# Reading an antibody interface with a Lacinutrix HMA domain

We start with an antibody Fv, a heavy and a light variable domain, facing an HMA domain-containing protein from Lacinutrix.

Starting design: VH: QVQLVQSGAEVKKPGSSVKVSCKASGGSFSKYAISWVRQAPGQGLEWMGRIFPIDGDTNYAQKFQGRVTITADKSTSTAYMELSSLRSEDTAVYYCARLGKKTSEYYHHPGLDVWGQGTAVTVSS VL: DIQMTQSPSSLSASVGDRVTITCRASQSVSSRLSWYQQKPGKAPKLLIYAASSLQSGVPSRFSGSGSGTDFTLTITSLQPEDFATYYCQQITSPTETFGQGTKVEIK

Target: MKAIVISKNAKEYTFIKDCIANTKGVSNLEVDIINNKFIFDFSTHNIIEGLREKLIAFGFVVEFIY

Predicted starting complex, target first:
């Protein structure tokens, strides 16, 4: 399954990239810095929920498309 | 009413290890980060590291890299901090604290909103 | 790691005084800055998060301001219960860093 994370004001895109890349069940991460998009494959919906909770805990405003 | 309850005071010899526990009351343990902070007598606060219990992801302060291990057990809602190769300068009060979520708006980074009572660790010969 | 420098290290003040404490980061932390109060023998208490947002239950005489590298905690009318040590903290990823603290003492 494929997901897109879009960050509206992420000046700290390296953290978002690392959170996604280090998540088990995520693969093929591509970063579109120009459009603030993080495109990746994921195996289960629980992975998306965990990733969302971490990004929210650090105050990022993100949208998930999957 | 979320509370963090820590294990009791410990007296340790140099070269040994200590493992401090931090039990959260209430649900949603896995949704919050837990940070570990220490304070030597008469000194300021010093961040040691942090864990996200949801996936076990950790970050450590450079000073403690290689000596500290932070873990979490979601089934018991308990975080642990283990510090190895203890020295006299590791004598301190060790706190766990929760990184809080803002419930109404997600534009701002919350602070450490709930703190444990602290665990005194004394390292002496 | 990002260094956080508080100023002053200590100050003496009277009840009713306006007190200002500053915190400087070695690099920009945006608004990811918190302020804590600590009394002897007690755990720290969160006062301000996100540089300027007041934590629930904290009196309105406390306020925070700043962004980037320079931040200020202000107490507009010091009360007897405000004599304590105050810490700033940056919470970026991957690290969190405290300032060295500012002790506020009764004059």
């Amino acid at each position: 399954m494929k997901a897109i994370v879009i960050s509206k004001n992420a000046k700290e895109y390296t953290f978002i990239k690392d959170c996604i890349a280090n998540t088990k069940g995520v693969s093929n991460l591509e970063v579109d810095i120009i459009n603030n998009k993080f495109i990746f494959d994921f195996s289960t919906h629980n992975i998306i929920e965990g990733l969302r909770e971490k990004l929210i805990a650090f105050g990022f405003v993100v949208e998930f498309i999957y | 009413q979320v509370q963090l309850v820590q294990s009791g005071a410990e007296v340790k010899k140099p070269g040994s290890s200590v493992k401090v526990s931090c039990k959260a009351s209430g649900g949603s343990f896995s949704k919050y980060a837990i940070s570990w902070v220490r304070q030597a007598p008469g000194q300021g606060l010093e961040w040691m590291g942090r864990i996200f219990p949801i996936d076990g992801d950790t970050n450590y302060a450079q000073k403690f890299q290689g000596r500290v291990t932070i873990t979490a057990d979601k089934s018991t809602s308990t975080a642990y901090m283990e510090l190895s190769s203890l020295r006299s300068e590791d004598t301190a009060v060790y706190y766990c604290a929760r990184l809080g979520k803002k419930t109404s708006e997600y534009y701002h980074h919350p602070g450490l909103d709930v703190w444990g009572q602290g665990t005194a660790v004394t390292v002496s010969s | 790691d990002i260094q956080m420098t508080q100023s002053p290290s200590s100050l003496s003040a009277s009840v009713g005084d306006r007190v200002t404490i500053t915190c400087r980061a070695s690099q920009s932390v945006s608004s990811r800055l918190s302020w804590y109060q600590q009394k002897p023998g007690k755990a720290p208490k969160l006062l301000i998060y996100a540089a300027s947002s007041l934590q629930s239950g904290v009196p309105s005489r406390f306020s925070g301001s700043g962004s980037g590298t320079d931040f200020t905690l202000t107490i507009t009318s010091l009360q007897p219960e405000d004599f304590a040590t105050y810490y700033c903290q940056q919470i970026t990823s991957p690290t969190e860093t405290f300032g060295q603290g500012t002790k506020v003492e009764i004059k």

Every structure and binding change here is computed, not measured. Numbering runs sequentially along each chain, and binder residues are marked heavy or light.

Heavy R50, F52 and L99 and light S93 gather around the target's helical F58. Heavy D55 forms a salt bridge with target K54, heavy K101 with target E53, and light R32 with target E12. Each candidate is compared with the parent, the leading design at that point.

## 1. Heavy F52Y

Which word fits the predicted binding of heavy F52Y, stronger or weaker? Weaker. The parent's phenylalanine, in CDR-H2, lies against target K54, A57 and F58. With tyrosine, the complex cannot be modelled reliably. Perhaps this largely nonpolar spot has no room or partner for an added hydroxyl.

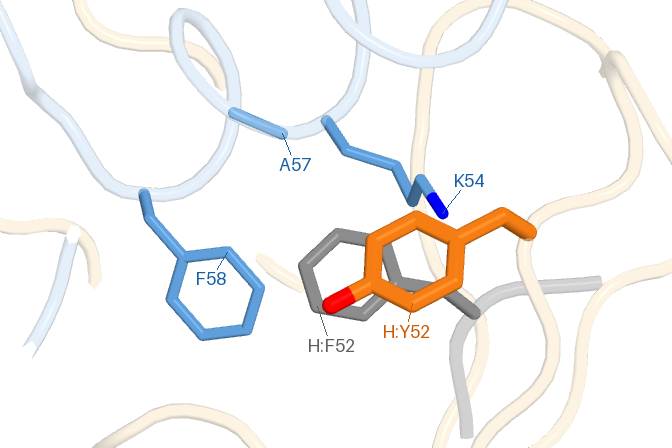
Heavy F52Y beside target K54, A57 and F58, with the old side chain gray, the new one orange and target residues blue. Throughout, dashed lines are the polar contacts of just the one model drawn; the text follows the consensus of the predictions, so the two can differ.

## 2. Heavy F52Y/Y107M, light S93A

Does heavy F52Y/Y107M with light S93A hold the target as well as before? No, the model has it holding less well, and its placement is uncertain. In the parent, heavy Y107 meets target V61, and light S93 meets target F15 and F58. Since F52Y is unfavorable alone, we learn little about its companions.

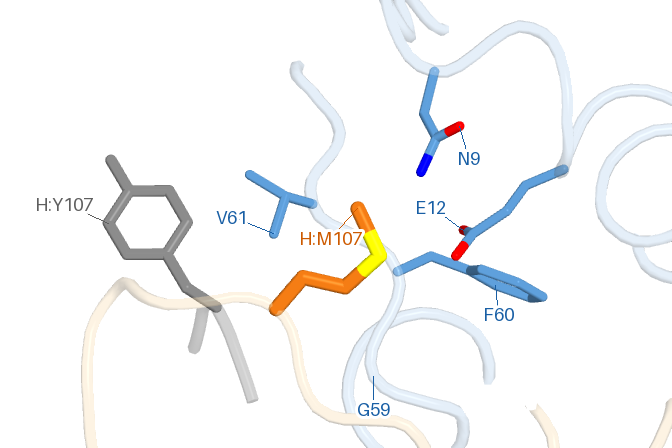
Heavy Y107M near target N9, E12, G59, F60 and V61.

## 3. Heavy L99H, light T92A/P94A

Would you expect heavy L99H with light T92A/P94A to help engagement? Yes, it is predicted to help, and this becomes the parent. Heavy H99 keeps leucine's contact with target F58, now offering a flat ring. Light A92 grazes target F15 instead of F58, and light A94 brushes target F15 and D18, where proline had no lasting contact.

Light S30 also gains target E12, while heavy F52 loses target A57 and heavy Y107 loses target V61. No single swap can claim the credit.

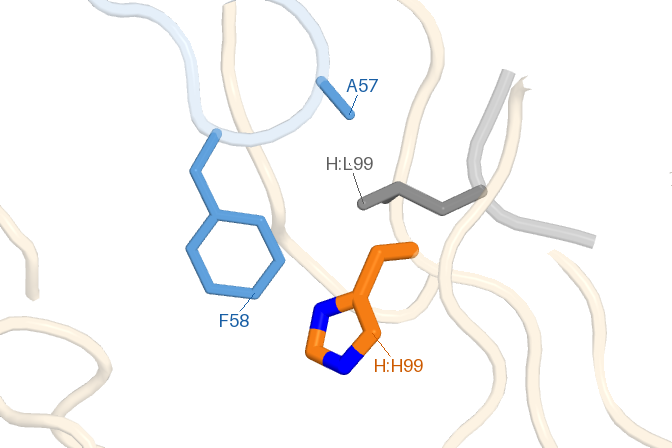
Heavy L99H beside target A57 and F58.

## 4. Heavy D55E/D57Q, light A94Y

Is heavy D55E/D57Q with light A94Y a gain, a loss or neutral? A large predicted loss, with no dependable structure. Both heavy aspartates form salt bridges with target K54 in the parent. Lengthening one and neutralizing the other plausibly disrupts that pairing, though light A94Y, near target F15 and D18, changes too.

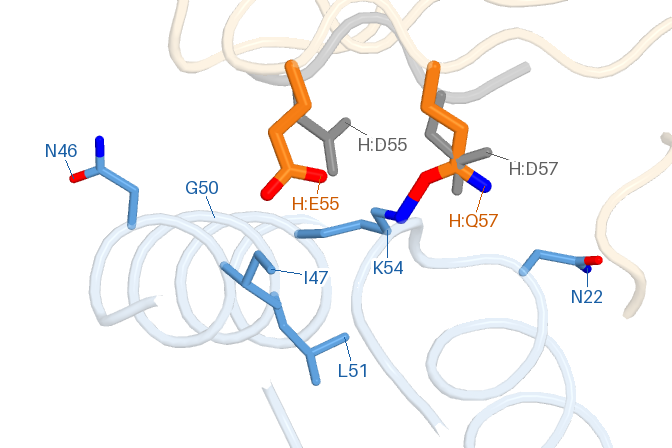
Heavy D55E/D57Q near target N46, G50, L51 and K54.

## 5. Heavy H108N

Is heavy H108N predicted to strengthen or weaken binding? To weaken it. The CDR-H3 histidine hydrogen-bonds to the backbone of target I56, whereas the shorter asparagine only skims target F58 and G59. Losing that bond may explain the cost in this parent.

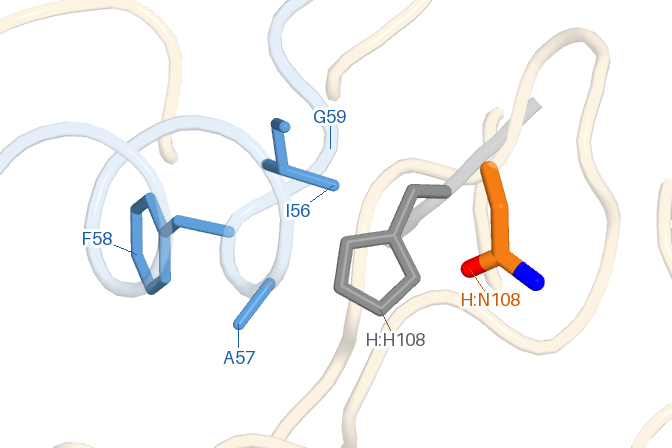
Heavy H108N beside target I56, A57, F58 and G59.

## 6. Heavy N59S, light S31P/E96R

Any binding penalty from heavy N59S with light S31P/E96R? Yes, a steep predicted one, and the docking becomes unclear. The original residues only graze target N22, E12 and F58, respectively, so lost contacts explain little. Proline may constrain CDR-L1, or the charge reversal may unsettle CDR-L3.

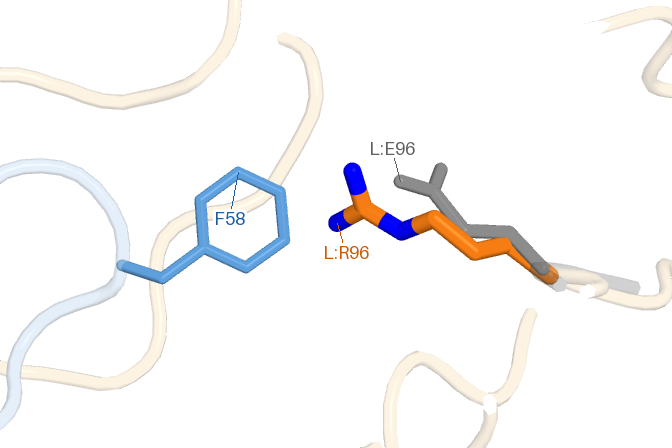
Light E96R near target F58, overlaid on the parent's pose.

## 7. Light S30Y

Stronger or weaker with light S30Y? Stronger in the prediction, so we keep it. Serine touches and hydrogen-bonds to target E12. Tyrosine gives up that bond but still rests against E12, and reaches target T14 with both packing and a hydrogen bond. Light A92 also gains a backbone hydrogen bond with target F15. A long ring with a polar tip seems to suit this polar edge.

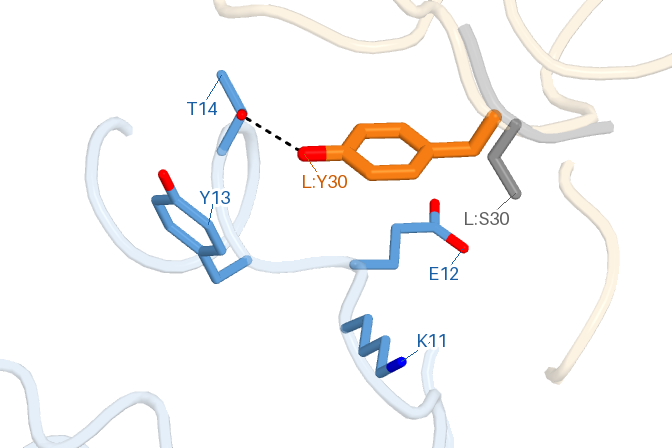
Light S30Y beside target K11, E12, Y13 and T14.

## 8. Heavy R50S/D57E/Y106H

Does heavy R50S/D57E/Y106H hold on as well as the parent? No, its predicted hold is far poorer, and no trustworthy arrangement emerges. Serine removes the long arginine that covers target F58, and glutamate lengthens a salt-bridge partner of target K54. Either could matter more than replacing heavy Y106, which has no consistent target contact.

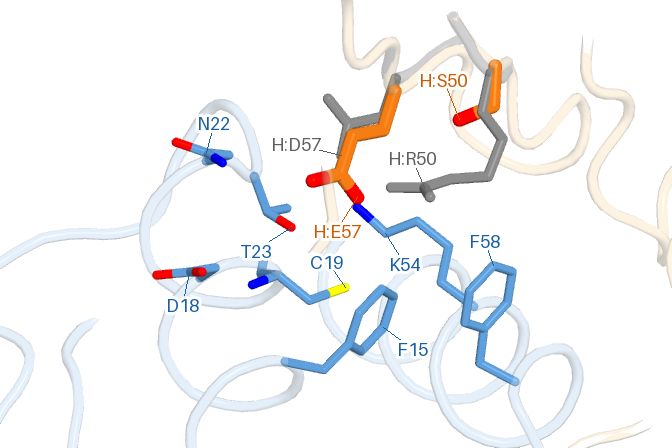
Heavy R50S/D57E near target F15, N22, K54 and F58, overlaid on the parent's pose.

## 9. Heavy Y106L, light A94Y

Should heavy Y106L with light A94Y help engagement? Yes, by the model, and both swaps carry forward. Light A94 meets only target D18, but tyrosine spreads along the helix over F15, D18, C19 and N22. Heavy 106 stays off the target, so the new ring is the likelier cause, though it is not tested alone. Candidate 4's loss now looks more attributable to its aspartate swaps.

Light Y30 trades its hydrogen bond to target T14 for one to the K11 backbone, while heavy F52 and light A92 lose interactions with target F15.

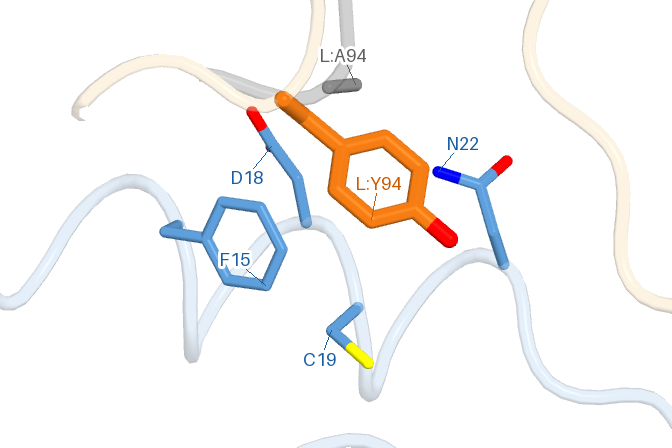
Light A94Y beside target F15, D18, C19 and N22.

## 10. Heavy K101Y/H108N

Gain, loss or neutral for heavy K101Y/H108N? Neutral as computed, so the parent stays. Heavy K101 no longer holds the target steadily, and neither does tyrosine. Heavy N108 loses histidine's packing with target A57 but retains its backbone-to-backbone bond with target G59. That bond needs no particular side chain, which may explain the contrast with candidate 5.

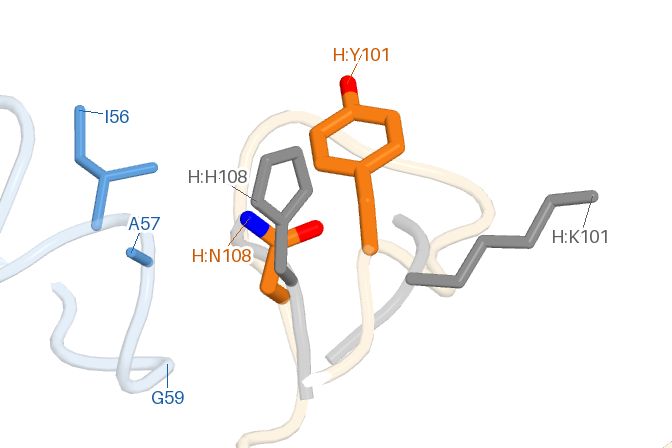
Heavy K101Y/H108N with target I56, A57 and G59.

## 11. Light Y30G

Is light Y30G predicted to strengthen or weaken binding? To weaken it greatly. Tyrosine lies across target K11 and E12 and bonds to the K11 backbone, while glycine merely brushes E12. Heavy I54 also loses target G50. With serine and glycine both trailing tyrosine, reach appears valuable here.

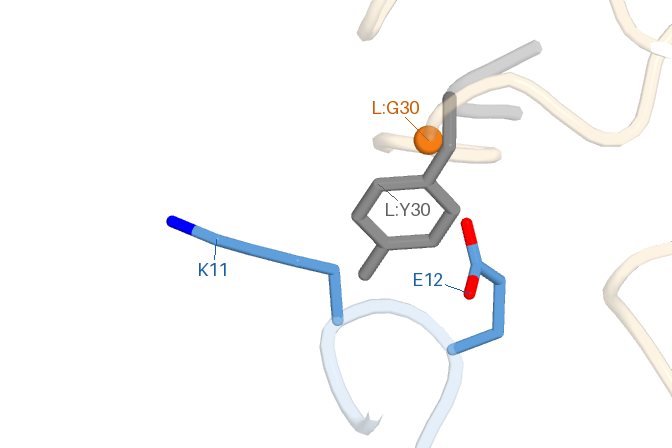
Light Y30G beside target K11 and E12.

## 12. Heavy H108N, light I91V

Any penalty from heavy H108N with light I91V? None predicted, and no bonus either, so the parent stands. Light V91 skims target F15 and F58 just as isoleucine does. Heavy N108 has only faint contact with target I56, A57 and G59, losing the G59 bond. Light R32 gains a bond to that residue's backbone, possibly compensating.

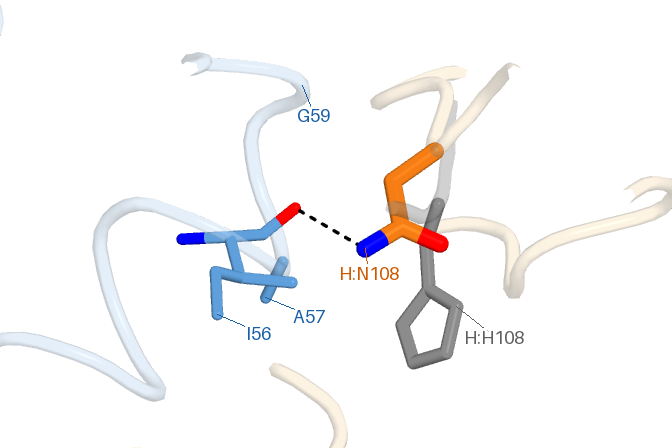
Heavy H108N beside target I56, A57 and G59.

## 13. Heavy K31L/F52W, light Y94L

Stronger or weaker with heavy K31L/F52W and light Y94L? Much weaker, the model says. Heavy 31 still grazes target E53 and A57, and heavy W52 still meets target K54 and F58. Light L94 keeps target F15, D18 and N22 but loses C19. These modest differences do not fully explain the drop, although tryptophan, like tyrosine earlier, may crowd heavy 52's site.

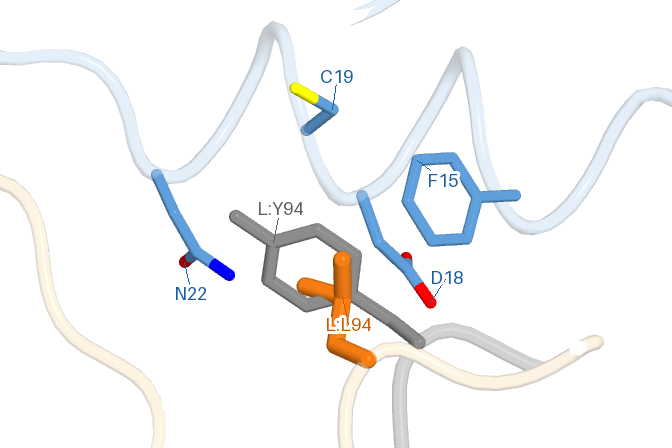
Light Y94L beside target F15, D18, C19 and N22.

## 14. Heavy K31V/R50D/Y107D

Does heavy K31V/R50D/Y107D keep the parent's grip? No, the predicted grip is far weaker and the binding geometry unresolved. Heavy K31 is marginal, but heavy R50 covers target F58 and heavy Y107 rests on target G59. Short, charged aspartates probably make poor substitutes against such nonpolar surface.

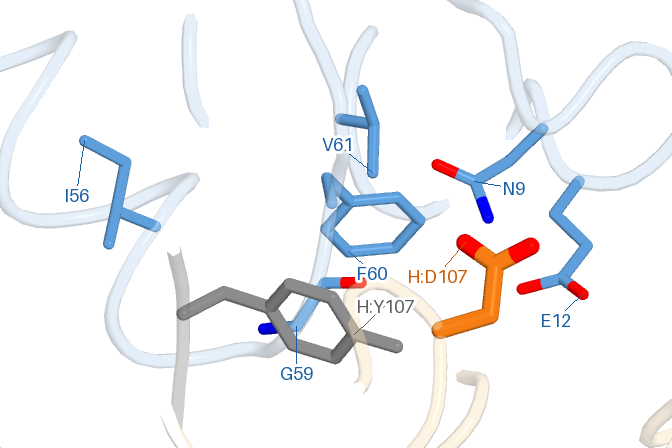
Heavy Y107D near target E12, G59, F60 and V61, overlaid on the parent's pose.

## 15. Heavy I54Q/D57R, light A92I

Would you expect heavy I54Q/D57R with light A92I to help? No, it should hinder engagement severely, and the model finds no convincing fit. Heavy I54 nestles against target G50, E53 and K54, and glutamine makes that position polar. Heavy D57R turns a partner of target K54 into a like charge, a plausible source of repulsion. Light A92I adds bulk near target F15, so the blame remains shared.

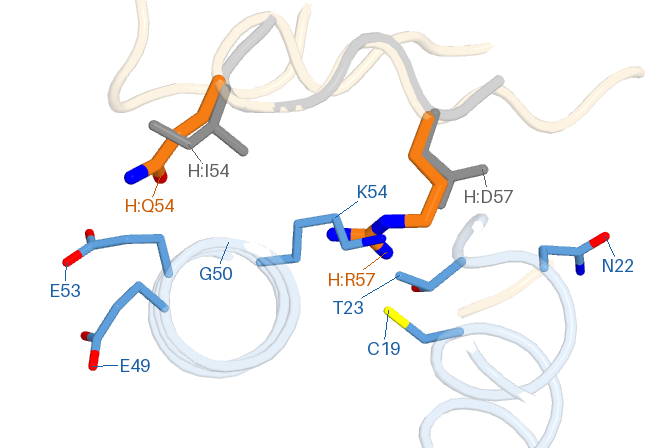
Heavy I54Q/D57R near target G50, E53 and K54, overlaid on the parent's pose.

## 16. Heavy Y107F, light Y94F

Is heavy Y107F with light Y94F a gain, a loss or neutral? A large computed loss. Each swap removes just a hydroxyl. Light F94 no longer reaches target N22, and heavy F107 only skims target N9, G59 and V61.

Heavy H99 and P110 lose target F58, and light Y30 loses its bond to target K11, while heavy K31 and K101 gain target E53. The hydroxyls may help seat the whole binder, but we cannot separate their roles.

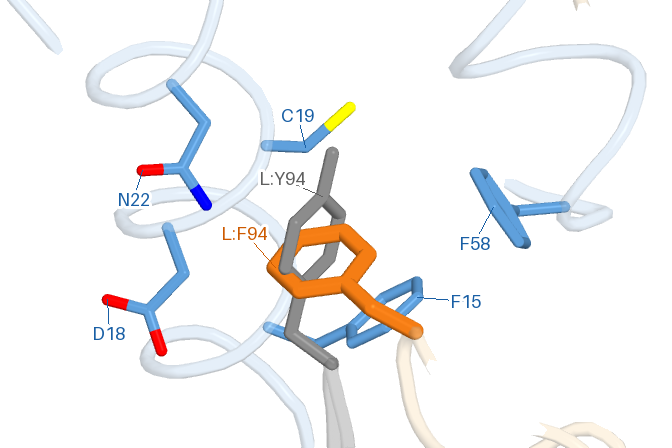
Light Y94F beside target F15, D18, C19, N22 and F58.

## What this target wants

Candidate 9 is the best design, carrying heavy L99H/Y106L and light S30Y/T92A/P94Y. Its predicted binding is far better than the start's, and its interface is modelled with confidence.

Final design: VH: QVQLVQSGAEVKKPGSSVKVSCKASGGSFSKYAISWVRQAPGQGLEWMGRIFPIDGDTNYAQKFQGRVTITADKSTSTAYMELSSLRSEDTAVYYCARHGKKTSELYHHPGLDVWGQGTAVTVSS VL: DIQMTQSPSSLSASVGDRVTITCRASQSVYSRLSWYQQKPGKAPKLLIYAASSLQSGVPSRFSGSGSGTDFTLTITSLQPEDFATYYCQQIASYTETFGQGTKVEIK

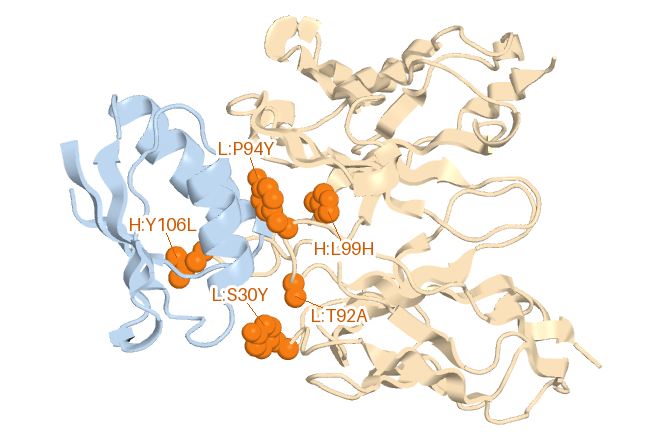
The final complex, with the target pale blue, the binder pale orange and side chains that differ from the start as orange spheres.

The predictions favor enclosing target F58 with rings and long side chains: heavy R50, F52, H99 and P110. They favor short acids at heavy 55 and 57 for target K54, with nonpolar heavy I54 alongside. Light R32 supplies the positive charge for target E12 and bonds to the F58 backbone.

Around that core they favor tyrosines: light Y30 on the target's K11–E12 loop, light Y94 along its F15–N22 helix, and heavy Y107 at G59. Heavy 101 and 108 and light 91 look more forgiving in this setting.

The clearest things to avoid are tyrosine at heavy 52 and a tiny residue at light 30. Combined swaps also argue, less directly, against altering the aspartate pair, shortening heavy R50, or replacing the tyrosines at light 94 and heavy 107.